Side-chain edits in an antibody Fv modelled against a bacterial amidohydrolase family protein

The binder covers a largely hydrophobic surface of a bacterial amidohydrolase family protein, formed by the N-terminal strand, a neighbouring strand, one face of a helix and nearby loops. The target sequence may represent a single domain. All structures and binding effects described here are computed, and none is measured in the laboratory.

Target: MGIAIPTIVKDKVSVADKQFEPFFAAMNELNATIYIHPTGCGAQSPLVNDYQLEWVIGAPLESTFITLQLIKNEIPQKYPNIKFHISHLGGALPFFMT

Starting Fv: VH: EVQLVESGGGLVQPGGSLRLSCAASGFNLQFFDIHWVRQAPGKGLEWVAYIMAIFEEIYYADSVKGRFTISADTSKNTAYLQMNSLRAEDTAVYYCARYVVFDDGFALYYWGQGTLVTVSS VL: DIQMTQSPSSLSASVGDRVTITCRASQSISNALAWYQQKPGKAPKLLIYSASSLLSGVPSRFSGSRSGTDFTLTISSLQPEDFATYYCQQNLSFPLTFGQGTKVEIK

The two are predicted to dock like this:
Amino acid sequence: MGIAIPTIVKDKVSVADKQFEPFFAAMNELNATIYIHPTGCGAQSPLVNDYQLEWVIGAPLESTFITLQLIKNEIPQKYPNIKFHISHLGGALPFFMT
Amino acid sequence: EVQLVESGGGLVQPGGSLRLSCAASGFNLQFFDIHWVRQAPGKGLEWVAYIMAIFEEIYYADSVKGRFTISADTSKNTAYLQMNSLRAEDTAVYYCARYVVFDDGFALYYWGQGTLVTVSS
Amino acid sequence: DIQMTQSPSSLSASVGDRVTITCRASQSISNALAWYQQKPGKAPKLLIYSASSLLSGVPSRFSGSRSGTDFTLTISSLQPEDFATYYCQQNLSFPLTFGQGTKVEIK
Repeated sequence: MGIAIPTIVKDKVSVADKQFEPFFAAMNELNATIYIHPTGCGAQSPLVNDYQLEWVIGAPLESTFITLQLIKNEIPQKYPNIKFHISHLGGALPFFMT
Repeated sequence: EVQLVESGGGLVQPGGSLRLSCAASGFNLQFFDIHWVRQAPGKGLEWVAYIMAIFEEIYYADSVKGRFTISADTSKNTAYLQMNSLRAEDTAVYYCARYVVFDDGFALYYWGQGTLVTVSS
Repeated sequence: DIQMTQSPSSLSASVGDRVTITCRASQSISNALAWYQQKPGKAPKLLIYSASSLLSGVPSRFSGSRSGTDFTLTISSLQPEDFATYYCQQNLSFPLTFGQGTKVEIK
């Protein structure tokens, strides 16, 4: 059982936002896998978008940000039955965690 | 079991309107994606629209923006495609479809049987 | 928008032939590419997701590969049931886009 969702909805709201906890609660009851993918918004950064790097570095940053946002809002802790697969178009998170 | 059943296709004149339905069973449409994909006779596949009701996320292909509206009625577990200002080039079989998530990705896996829309004078 | 350029548009082949179909993305899409088979009057059927991952139940004669923005579907030994139209599709970003299709016909 699985669903694919973006990192950001409505052009600026993280899917980890507390207003979306009913979604995570439902997925937890289903023992679902959630696949999270970047949107190409370049993390809304001129340092990315002014150089047309949305898919080179922006997408890995989106994936990194959503991972940290989920952790900060304790979503995996609150909903432990969910399996998260987060797309990394360059895998920035392991680099930052060393 | 997951099933998608389209309905509402038919013959309509240019400038007219038609509403397609995608009845879903085997999952709660509130929490899952629905796509519309169309195929003109003898032509290729064209993605048309997307909705994911819980996130209020909606996207359209440029060819239909401003004319088509995708919506969902979660109480009926049904998605709709309202098609206005129809043109001859909108003539197609319209499919609804849903993603499946696999170990290392996702793709449109569940498809309905399609419903034919013919726009002709 | 990401354009998918699929080639060839049609080909003729015999049972047992090796068939190769290509798609090129107009920009990097990583592995976010699926391959579909469609027979007349039927909905598309998923064959391959994530560029190279074969869906369970799809015959092993089908394979997919990626080199940069170039993607390839290969049928190693064409069977009678493989005569169909094949489409690639990127699912990295909206709008989702399909290649124009490749019709594989009996020679």

Binder residues carry the prefix H: (heavy chain) or L: (light chain), and target residues have none. Numbering is sequential along each chain. Each mutant is built on and compared with the reference, the best design so far, which is initially the starting Fv.

(1) H:F32Y/H:I54L. In CDR-H1, H:F32 rests against M1, I3 and M27, while H:I54 in CDR-H2 contacts F23 on the helix. The pair is predicted to be strongly deleterious. The mutant cannot be placed reliably on the target. A hydroxyl among nonpolar side chains may be costly, but altered branching at H:54 could also contribute.

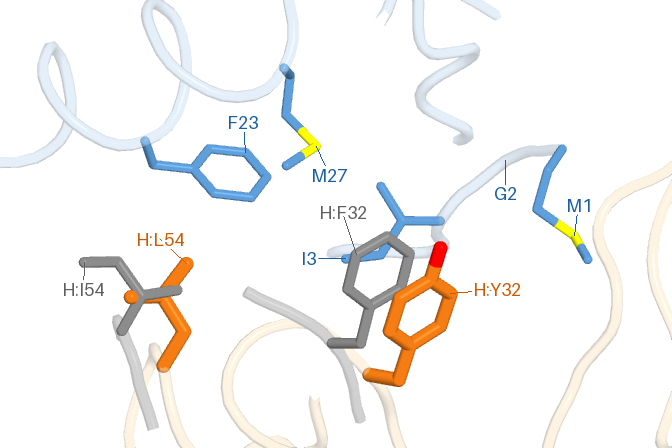
H:F32Y/H:I54L near M1, I3, F23 and M27, with old side chains in gray, new ones in orange and target residues in blue. Throughout, dashed lines are the polar contacts of just the one model drawn; a bond that most other predictions lack is treated as absent in the text.

(2) H:V101E/L:Q27L. H:V101 in CDR-H3 lies against the strand residues G2, I3, A4 and Y35, and L:Q27 in CDR-L1 only grazes W55. The result is a predicted loss, with no dependable binding geometry. Burying a carboxylate against the strands is a plausible cause, although the light-chain edit is not tested separately.

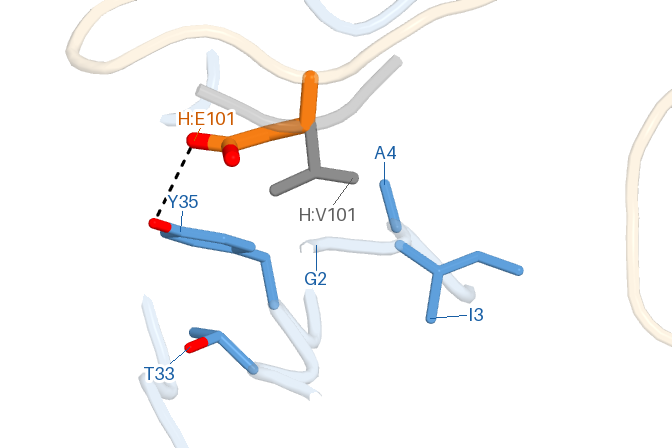
H:V101E beside G2, I3, A4 and Y35.

(3) H:G105A. This CDR-H3 glycine makes marginal contact with Y35. The modelled interface improves, and the mutant becomes the reference. The alanine has no persistent target contact, but the binder repositions: H:Y99 hydrogen-bonds to the A4 backbone, the H:D103 backbone bonds to Y35, and H:F31 reaches P22. Contacts of H:F31 with M27 and H:F106 with A4 lapse, as does the bond from H:E57 to the K10 backbone. Alanine may act indirectly by restricting the loop's conformations.

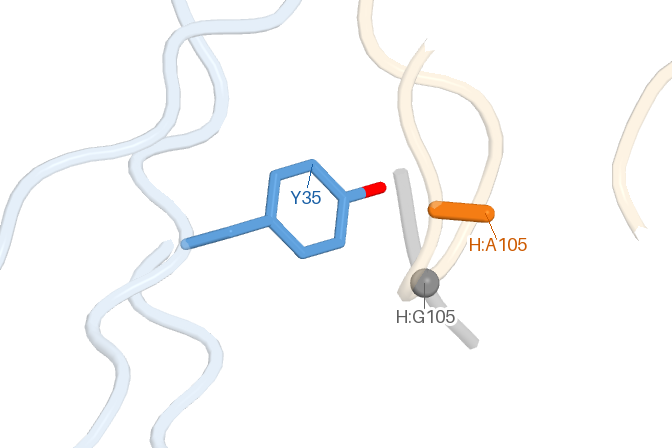
H:G105A next to Y35.

(4) H:D33E/H:R98I. H:D33 in CDR-H1 has no lasting target contact, and H:R98 at the base of CDR-H3 brushes M1. The mutant is expected to be a much weaker binder, and its placement is uncertain. Direct contacts do not explain this; either residue may help support the binding loops.

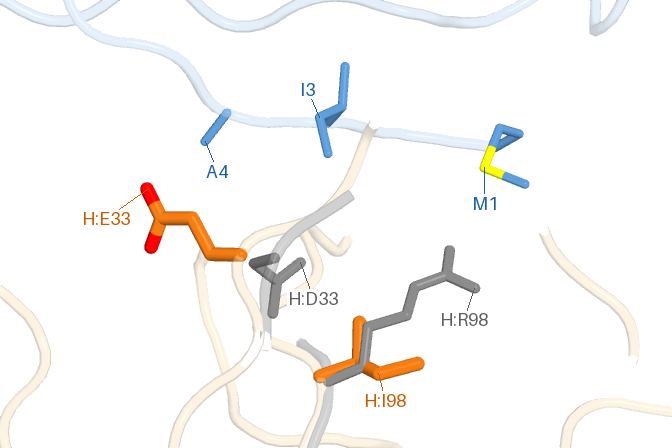
H:D33E/H:R98I laid onto the reference pose, near M1, I3 and A4.

(5) H:Y99L/H:D103F. In CDR-H3, H:Y99 hydrogen-bonds to the A4 backbone, and H:D103 bonds to Y35 through its own backbone. These edits are predicted to diminish binding. In a shifted pose, H:L99 only skims G2 and A4, and H:F103 skims Y35 and H85. The H:D104 backbone now bonds to Y35, and H:F106 meets A4 and Y35, apparently without compensating for the original polar contacts.

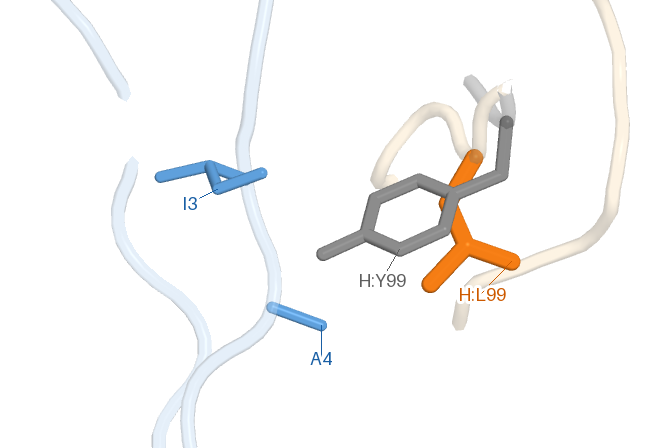
H:Y99L beside I3 and A4.

(6) H:F32Y/H:D103N. H:F32 sits among M1, I3, M27 and L30, and the H:D103 backbone bonds to Y35. The modelled interface deteriorates sharply, leaving no trustworthy arrangement of the complex. The edit shared with mutant 1 suggests that this nonpolar site tolerates a hydroxyl poorly, though H:F32Y is never tested alone.

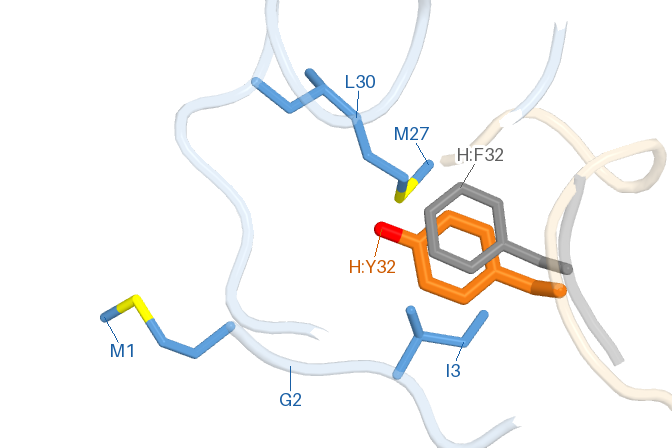
H:F32Y among M1, I3, M27 and L30.

(7) H:M52F/H:F106S. In the reference, H:M52 of CDR-H2 contacts only I3, and H:F106 of CDR-H3 has no steady partner on the target. The combination is predicted to be beneficial and is carried forward. H:F52 spans I3, I5 and F23, while H:S106 lightly touches A4. As the binder shifts, H:E57 regains its bond to the K10 backbone, H:D104 settles against Y35, and H:Y99 loses its bond to A4. The rigid ring probably fills the space between strand and helix better than methionine, but the smaller residue at H:106 may share the credit.

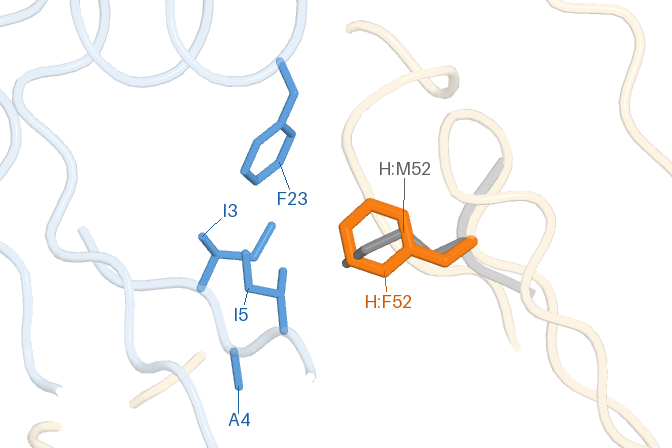
H:M52F facing I3, I5 and F23.

(8) H:F102M/L:L92N. Neither H:F102 in CDR-H3 nor L:L92 in CDR-L3 consistently touches the target in the reference. The pair yields a predicted gain, and both edits enter the reference. The new side chains also lack stable contacts, but the pose changes, with H:D104 hydrogen-bonding to H37 and the H:D103 backbone releasing Y35. The effect appears indirect and cannot be assigned to either edit.

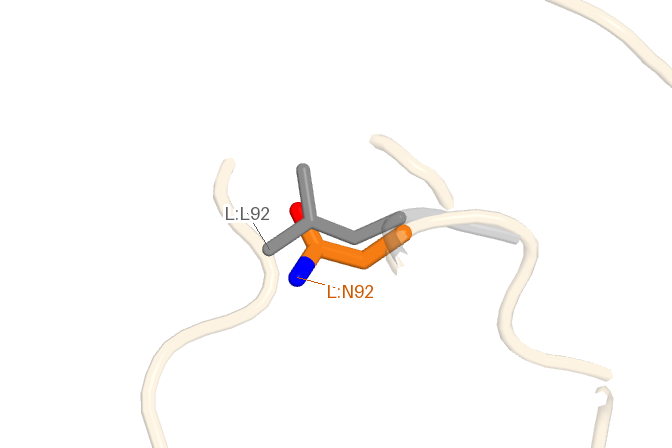
L:L92N, with no target residue close enough to be drawn.

(9) H:F55I/H:S106G. H:F55 in CDR-H2 occupies a hydrophobic pocket lined by I5, V9, V15, F20 and F23, and H:S106 grazes A4. A large loss is predicted. H:I55 reaches only P6 and V9, and H:G106 makes no steady contact. H:F52 loses F23, and H:E57 loses V9 and K10, despite new contacts of H:I54 with F20 and the H:V101 backbone with G2. Isoleucine seems too short for the pocket, and glycine may also loosen CDR-H3.

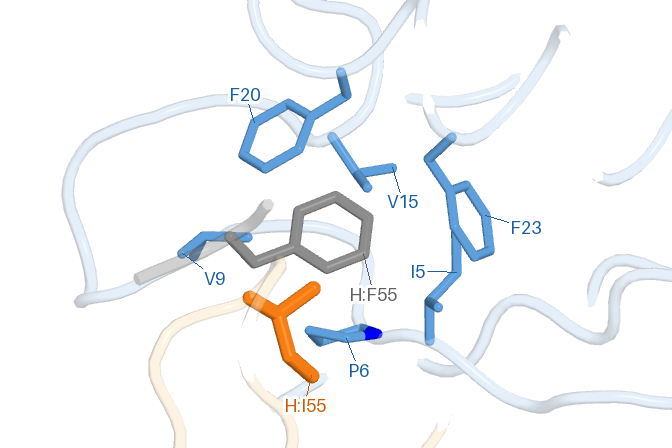
H:F55I with I5, P6, V9, V15, F20 and F23.

(10) H:F32L/H:E57D. H:F32 contacts M1, I3, M27 and L30, while H:E57 in CDR-H2 lies against V9 and bonds to the K10 backbone. The edits are predicted to diminish binding substantially. H:L32 keeps M1 and I3 but misses the helix residues M27 and L30. H:D57 keeps V9 without the K10 bond, and the bond from H:D104 to H37 also disappears. Both replacements preserve chemical character, so reduced reach is the likely problem.

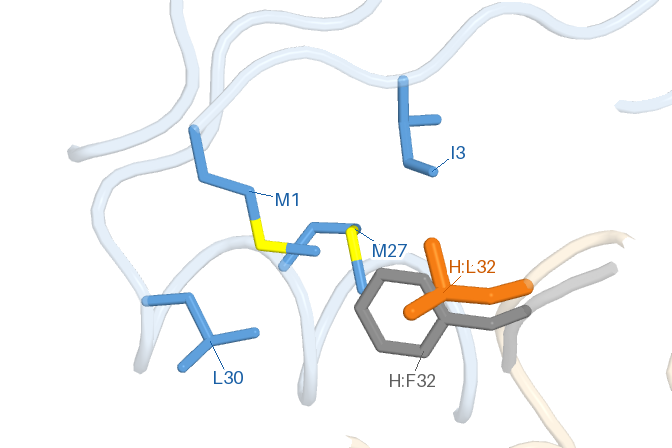
H:F32L with M1, I3, M27 and L30.

(11) H:F52H. The phenylalanine bridges I3, I5 and F23. This single edit is predicted to be highly deleterious. Histidine retains only a faint contact with I3, and the displaced binder loses the contacts of H:F32 with M1 and of H:E57 with V9 and K10. A smaller, polar ring appears poorly suited to this hydrophobic surface.

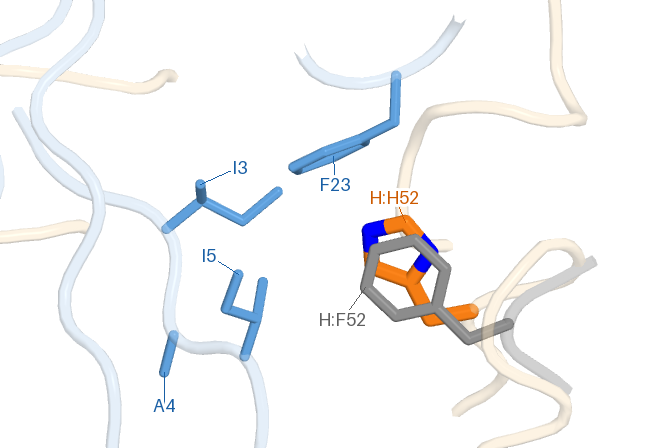
H:F52H near I3, I5 and F23.

(12) H:V101W. The valine lies against G2, I3, A4 and Y35. The mutant is expected to be a weaker binder. Tryptophan keeps these partners and adds a backbone-to-backbone hydrogen bond with G2, but H:D104 no longer bonds to H37. Its bulk may disturb the seating of the rest of CDR-H3.

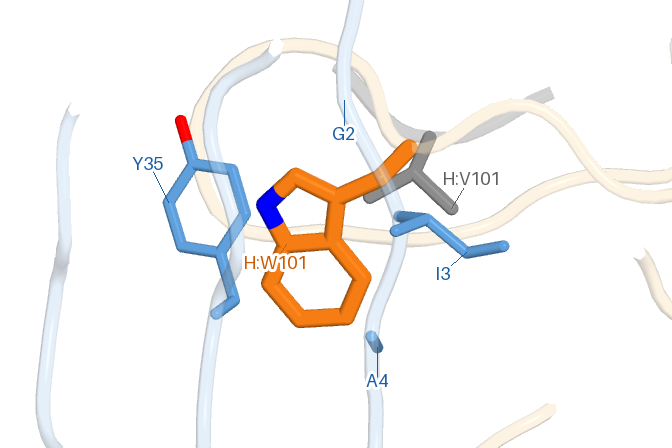
H:V101W against G2, I3, A4 and Y35.

(13) H:F55Y. The existing ring is surrounded by I5, V9, V15, F20 and F23. The modelled interface deteriorates. Tyrosine hydrogen-bonds to the V15 backbone and retains the other pocket contacts except I5. The new bond probably does not repay the cost of stripping water from the hydroxyl and losing that contact.

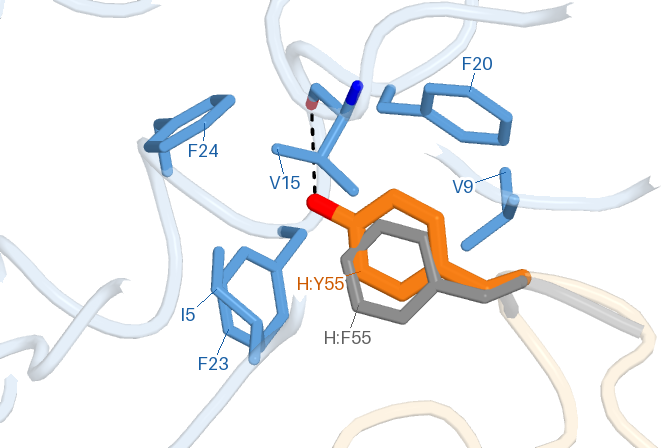
H:F55Y among I5, V9, V15, F20 and F23.

(14) H:F52R/H:F55A. Together these CDR-H2 rings cover I3, I5, V9, V15, F20 and F23. The predicted loss is large, and no reliable complex emerges. Arginine would bring charge to a nonpolar patch and alanine would leave the pocket mostly empty, so either could be responsible.

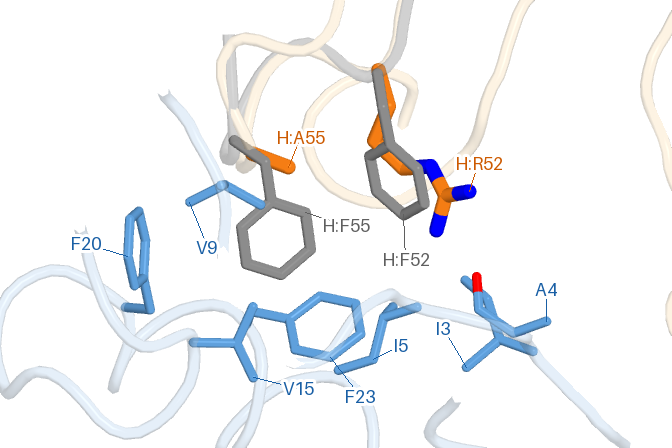
H:F52R/H:F55A laid onto the reference pose, near I3, I5, V9, V15, F20 and F23.

(15) H:D104I. This CDR-H3 aspartate rests against Y35 and hydrogen-bonds to H37. The edit is predicted to be deleterious. Isoleucine keeps the Y35 contact but has no polar group to offer H37. The binder shifts and the H:D103 backbone bonds to Y35 again, which seems insufficient to replace the histidine interaction.

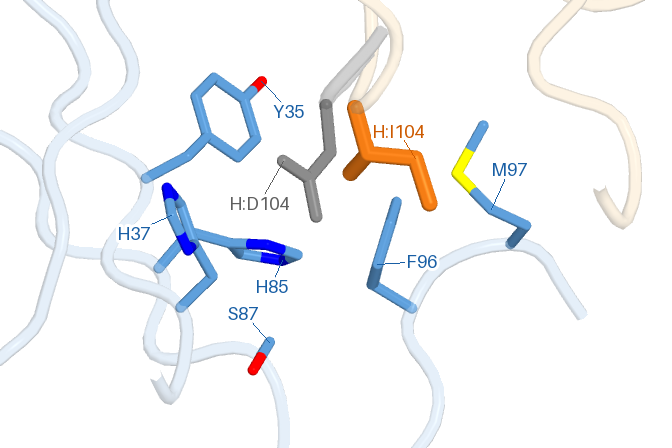
H:D104I near Y35 and H37.

(16) H:I54A/H:F55M. H:I54 contacts F23, and H:F55 sits against I5, V9, V15, F20 and F23. The mutant is expected to be a far weaker binder. H:A54 still touches F23, and H:M55 exchanges V9 for P6 while keeping the rest of the pocket. However, H:E57 loses V9 and K10, and H:D104 loses its bond to H37. The smaller, more flexible pair may hold the binder less precisely, though the two effects cannot be separated.

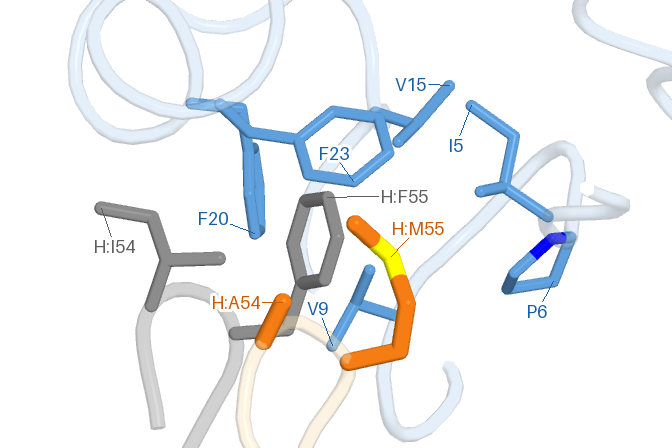
H:I54A/H:F55M with I5, P6, V9, V15, F20 and F23.

The best design overall is mutant 8, which carries H:M52F/H:F102M/H:G105A/H:F106S/L:L92N. Its interface is modelled with confidence, and it is expected to be a much stronger binder than the starting Fv.

Final Fv: VH: EVQLVESGGGLVQPGGSLRLSCAASGFNLQFFDIHWVRQAPGKGLEWVAYIFAIFEEIYYADSVKGRFTISADTSKNTAYLQMNSLRAEDTAVYYCARYVVMDDASALYYWGQGTLVTVSS VL: DIQMTQSPSSLSASVGDRVTITCRASQSISNALAWYQQKPGKAPKLLIYSASSLLSGVPSRFSGSRSGTDFTLTISSLQPEDFATYYCQQNNSFPLTFGQGTKVEIK

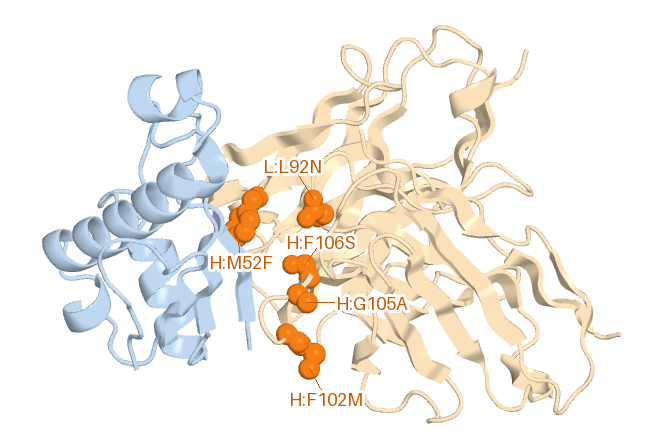
The whole final complex, with the target in pale blue, the binder in pale orange and side chains that differ from the start as orange spheres.

For this target, the predictions favor a heavy-chain interface built on large nonpolar rings. Phenylalanine is preferred at H:52, across I3, I5 and F23, and at H:55, in the pocket formed with V9, V15 and F20. It also appears best at H:32, reaching from M1 and I3 to M27 and L30, although that evidence comes from paired edits. H:F31 and H:I54 complete the cover of the helix, and a compact hydrophobic residue suits H:101 against the strands.

Around this core, the models favor aspartate at H:104 for H37, and retain glutamates at H:57 for the K10 backbone and at H:56 for a salt bridge with K10, the latter never varied. Alanine is preferred to glycine at H:105, probably for loop shape. The predictions argue against hydroxyls, polar rings or charges in the hydrophobic sites, shorter replacements for the core phenylalanines, extra bulk at H:101, and changing H:D33 and H:R98 together.